Engineer: The target is a DUF4760 domain-containing protein from Phycisphaerales: MITYTLILQTVGSLTGVATSTSLIIAYRHLRLVNRNSQIAFEDALSREFRQVVNRLPLRALLGESLTDAELSASLTSFYWYFDLTNEQVFLRRHGRVSALTWRNWSEGVERTMRRPAFARAWSELDAGAVGVFNDLRRFVDEGFGADPIEWRSSRARGGSKDSAGLSRSPVRTRQSVRLGRRLSGSIPLAPWRRRSRG

The starting antibody Fv is: VH: QVQLQESGGGLVNLGGSMTLSCVASGFTSSRDYFSWVRQTPEKTLELVAAIVVGFDVKYYPDTLKGRVTISRDNAKKTLYLQMSSLNFEDTALYYCARSQDRSGALDYWGQGTTVTVSS VL: DIELTQSPPSLPVSLGDQVSISCRSSQSSYHPLIEPYYHWYLQKPGQSPKLVIYKASNRASGVPDRFSGSGSGTDFTLKISRVAAEDLGLYFCSQTLGLRITFGSGTKLEIK

How does it sit?

Analyst: The structures and binding effects here are a model's predictions, presumably reasonable but not measured. HC and LC mark the binder's heavy and light chains, each numbered sequentially rather than by an antibody scheme.

HC F55 nestles among target M113, A119, W122, V140 and F144. HC R31 and R102 form salt bridges with target D141, and HC R102 also pairs with target D126. LC H31, L33 and I34 gather around target L75, while LC Y30 and the backbone of LC L99 hydrogen-bond to target E124.

Engineer: LC Y30->L replaces the CDR-L1 tyrosine bonded to target E124. Can this mutant out-bind the starting design?

Analyst: No, it is predicted to fall short. Leucine's side chain cannot hydrogen-bond and only grazes target S72. The pose shifts, and HC K65 loses its salt bridge to target D68, so the cost may extend beyond the missing bond. The start remains the incumbent.

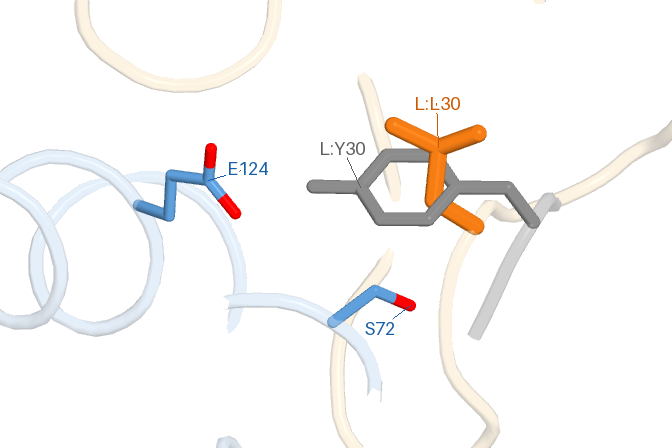
LC Y30->L near target S72 and E124, with the old side chain gray, the new one orange and target residues blue. Dashes in these pictures mark polar contacts in a single prediction; the description keeps to bonds found in a majority of the models.

Engineer: Could you tell me whether LC Y30->R, at that same contact with target E124, damages the interface?

Analyst: Yes, predicted binding suffers, so tyrosine stays. Arginine makes a salt bridge to target E124, but the binder shifts, separating LC I34 from target E124 and HC V57 from target S123. Other contacts form, yet the charge pair apparently does not repay the rearrangement.

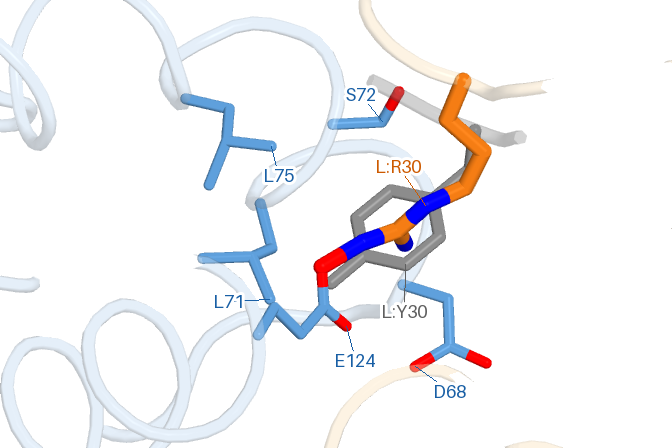
LC Y30->R near target S72, L75 and E124, with the old binder laid onto the new pose.

Engineer: HC F55->Y adds a hydroxyl to the CDR-H2 ring lying among target M113, A119, W122, V140 and F144. Briefly, what happens to binding?

Analyst: It is impaired in the model, and the mutation is dropped. Tyrosine loses target M113 while keeping the other neighbours. A polar hydroxyl probably suits this greasy pocket poorly.

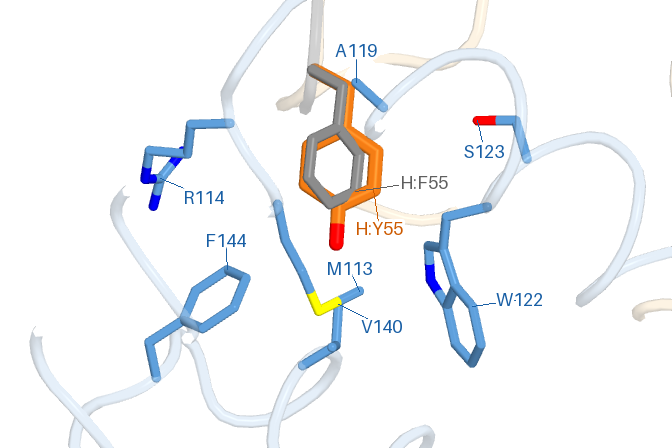
HC F55->Y among target M113, A119, W122, V140 and F144.

Engineer: HC F34->M changes a CDR-H1 residue with no lasting target contact. True or false: it strengthens binding.

Analyst: True, predicted binding improves, and this becomes the incumbent. Methionine does not engage the target either. HC R102 settles against target D126, but that also happens in the weaker mutants so far, so the contacts do not explain the gain.

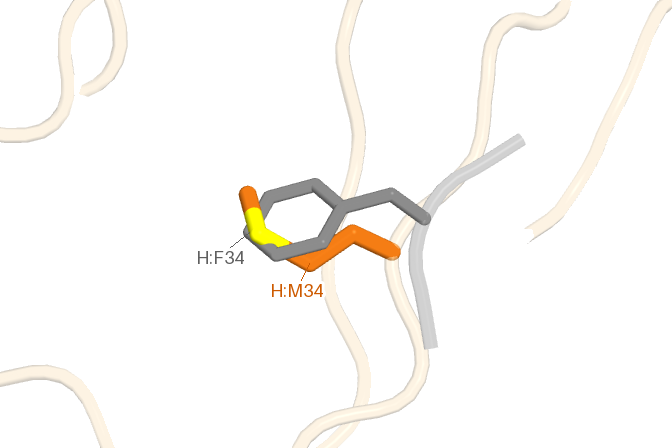
HC F34->M, with no target residue close enough to draw.

Engineer: Now take HC R31->W, HC V57->S and LC Y30->R together. The old residues respectively pair with target D141, rest against target A119, R120 and S123, and bond to target E124. Does this mutant lose affinity?

Analyst: Yes, predicted affinity drops sharply, and the incumbent stands. No reliable pose emerges, so I cannot describe new contacts or blame any one mutation.

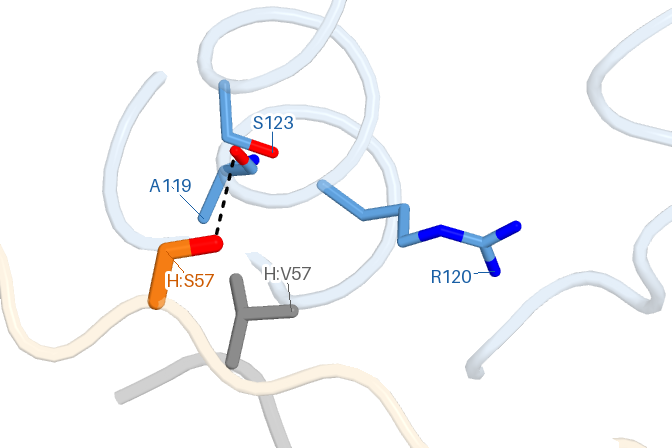
HC V57->S, one of the combined mutations, near target A119, R120 and S123.

Engineer: LC Y30->L returns, replacing target E124's partner with HC M34 now in place. Can it out-bind the incumbent?

Analyst: No, it is predicted to fall far short and is discarded. Leucine again merely brushes target S72, and the salt bridge from HC K65 to target D68 again disappears. HC Y59 gains a hydrogen bond to that aspartate, apparently too little compensation.

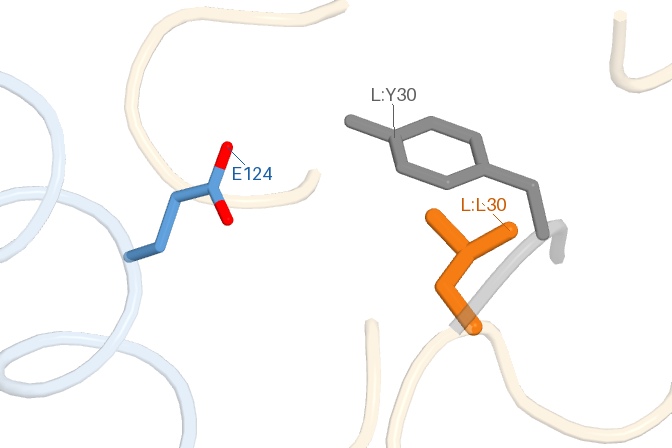
LC Y30->L beside target E124.

Engineer: HC G54->Q puts a side chain on a CDR-H2 glycine that only skims target R114. Would you say it damages the interface?

Analyst: No, it is expected to benefit binding and is carried forward. The glutamine's backbone hydrogen-bonds to target R114, and its side chain to the backbone of target V140. Neighbouring HC F55 also reaches target R114. These bonds plausibly secure the loop at the pocket's rim.

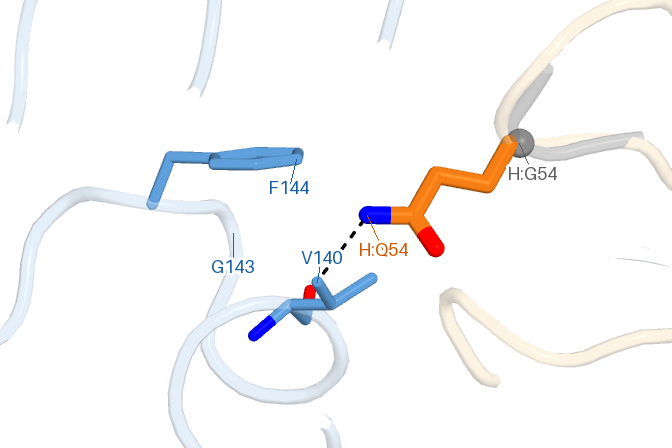
HC G54->Q near target V140, G143 and F144.

Engineer: HC F55 now touches target R114, A119, W122, V140 and F144. Briefly: HC F55->Y and binding, in this setting?

Analyst: Predicted binding is severely impaired, so phenylalanine stays. Tyrosine hydrogen-bonds to target W122 and D126, but leaves target A119 and F144. The pose shifts, and HC Q54 trades its rim bonds for one to target D141. Satisfying the hydroxyl seems to pull the loop out of place.

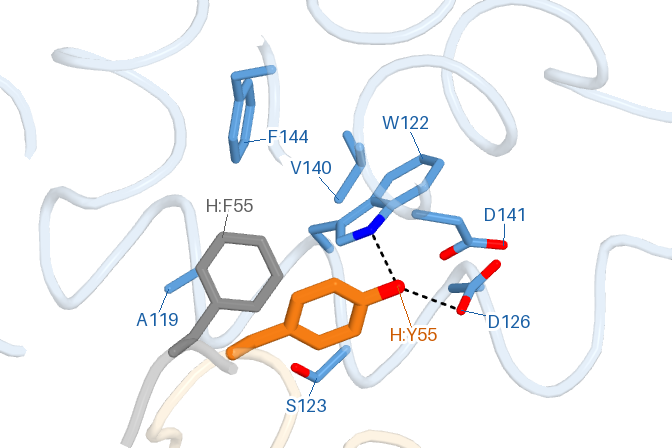
HC F55->Y among target A119, W122, D126, V140 and F144.

Engineer: HC V57->S puts a small polar residue where valine leans on target A119 and R120. True or false: binding strengthens.

Analyst: False; computed binding is essentially unchanged, and valine is retained. Serine still touches target R120 and hydrogen-bonds to target S123 and the A119 backbone. Meanwhile, HC R31 switches from target D141 to D126. The gains and losses may simply cancel.

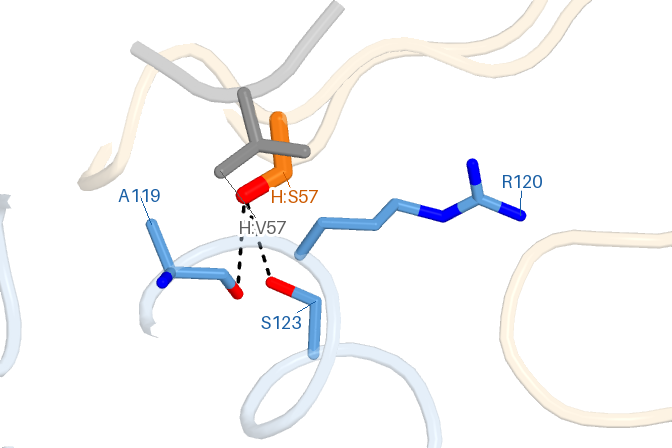
HC V57->S beside target A119, R120 and S123.

Engineer: Consider HC S30->P, HC G104->R and LC L97->A. The serine bonds to the backbone of target D141, the glycine has no stable contact, and the leucine grazes target E124. Does this mutant lose affinity?

Analyst: No, it gains predicted affinity and becomes the incumbent. HC R104, in CDR-H3, hydrogen-bonds to the backbone of target S123 and lies against target A127. Proline gives up the serine's bond, alanine still grazes target E124, and HC Q54 loses its bond to target R114. Arginine's reach is a tempting explanation, but no mutant isolates it.

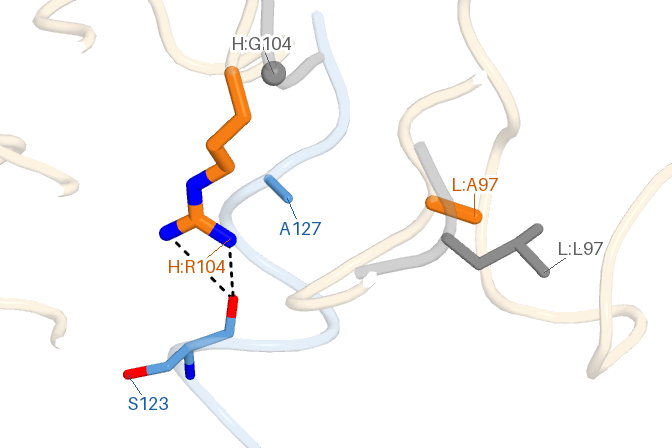
HC G104->R and LC L97->A, with target S123 and A127.

Engineer: HC F55->S swaps out the ring touching target A119, W122, V140 and F144. Can this mutant out-bind the incumbent?

Analyst: No, it falls short in the prediction and is set aside. Serine makes only glancing contact with target S123. Taken with tyrosine, this suggests the pocket needs both bulk and a nonpolar surface.

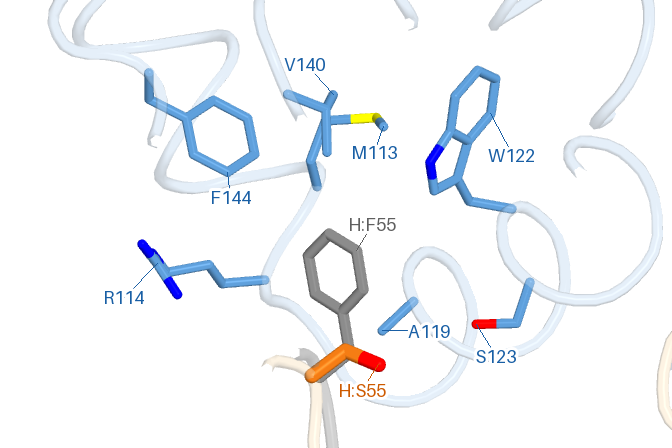
HC F55->S among target A119, W122, S123, V140 and F144.

Engineer: LC Y30 still bonds to target E124. Can you tell me whether LC Y30->R damages the present interface?

Analyst: No, modelled binding likely holds, though the incumbent keeps its place. Arginine now finds no steady partner on the target. The tyrosine's bond therefore seems dispensable here, perhaps because the accumulated HC mutations help hold the pose.

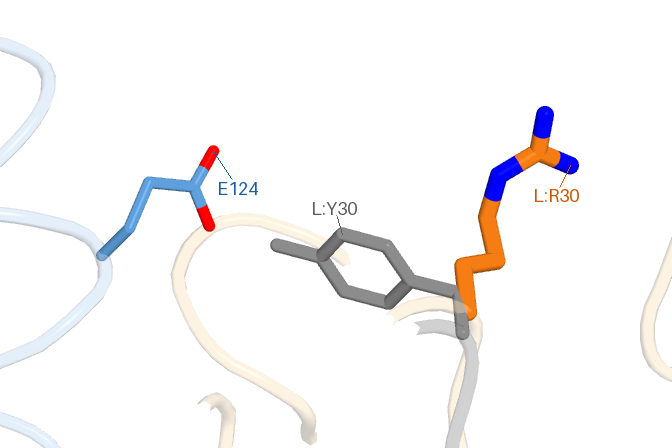
LC Y30->R near target E124.

Engineer: Next are HC R102->T, LC E35->M and LC L99->Y. The arginine bridges target D126 and D141 beside target R137, and the glutamate now has no steady contact. The leucine touches target R120, S123 and E124, bonding to the last through its backbone. Briefly, the effect on binding?

Analyst: A large predicted impairment, so none is kept. Threonine touches target A127 but cannot make salt bridges, and methionine meets target G128. Tyrosine bonds to target S123 but loses the backbone bond, while HC Q54 lets go of target V140. Removing the charge probably hurts, although the mutations' effects cannot be separated.

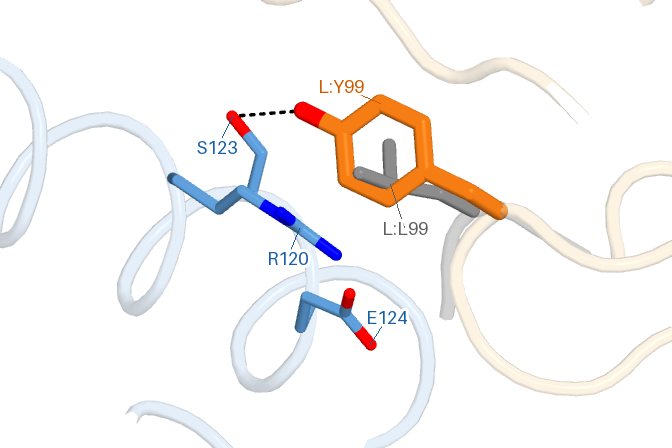
LC L99->Y beside target R120, S123 and E124.

Engineer: Take HC R31->N, LC I34->P and LC E35->L. The arginine pairs with target D141, the isoleucine rests against target L75, E124 and L125, and the glutamate is unengaged. True or false: these strengthen binding.

Analyst: False; predicted binding gets weaker, and the incumbent stays. Asparagine hydrogen-bonds to target D141 in place of the salt bridge. Proline scarcely reaches target L75 and E124, and leucine skims target A129. LC Y30 and H31 lose their hydrogen bonds too, so proline may reshape CDR-L1, though it is not tested alone.

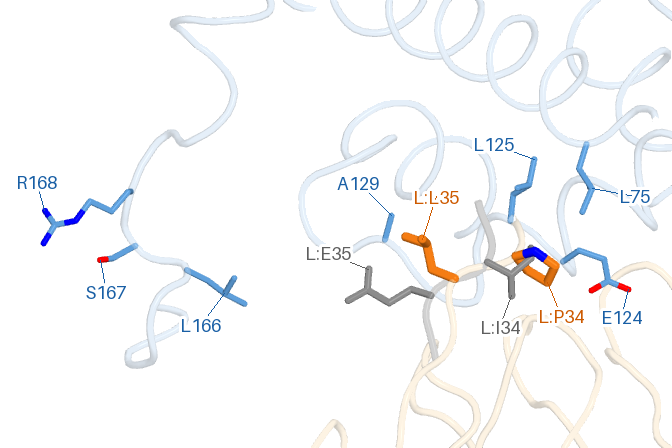
LC I34->P and LC E35->L near target L75, E124, L125 and A129.

Engineer: Which design comes out best overall?

Analyst: The one carrying HC S30->P, HC F34->M, HC G54->Q, HC G104->R and LC L97->A. It is predicted to bind far better than the start, with a confidently modelled interface.

Its sequence is: VH: QVQLQESGGGLVNLGGSMTLSCVASGFTSPRDYMSWVRQTPEKTLELVAAIVVQFDVKYYPDTLKGRVTISRDNAKKTLYLQMSSLNFEDTALYYCARSQDRSRALDYWGQGTTVTVSS VL: DIELTQSPPSLPVSLGDQVSISCRSSQSSYHPLIEPYYHWYLQKPGQSPKLVIYKASNRASGVPDRFSGSGSGTDFTLKISRVAAEDLGLYFCSQTAGLRITFGSGTKLEIK

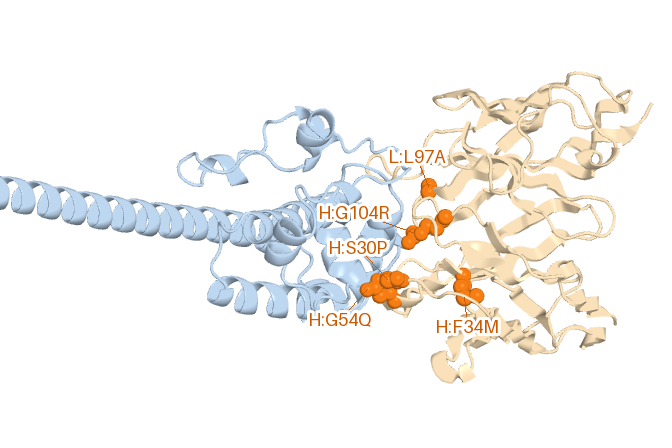
The whole final complex, with the target pale blue, the binder pale orange and side chains that differ from the start as orange spheres.

Engineer: What does this target want from a binder?

Analyst: The predictions favor a nonpolar ring at HC 55, against target A119, W122, V140 and F144, with glutamine at HC 54 bonding to the backbone at the rim. They also favor methionine at HC 34, for unclear reasons. On evidence from combined mutations only, they favor arginines at HC 31 and 102 facing the acidic patch of target D126 and D141, another at HC 104 reaching target S123, and aliphatic side chains at LC 34 and 99 around target E124.

HC 57 accepts valine or serine. Tyrosine is the safer choice at LC 30, where arginine ties only in the improved background. The predictions argue against tyrosine or serine at HC 55, leucine at LC 30 and, tentatively, proline at LC 34. They also warn against adding a hydrogen bond or salt bridge at the price of displacing the surrounding contacts.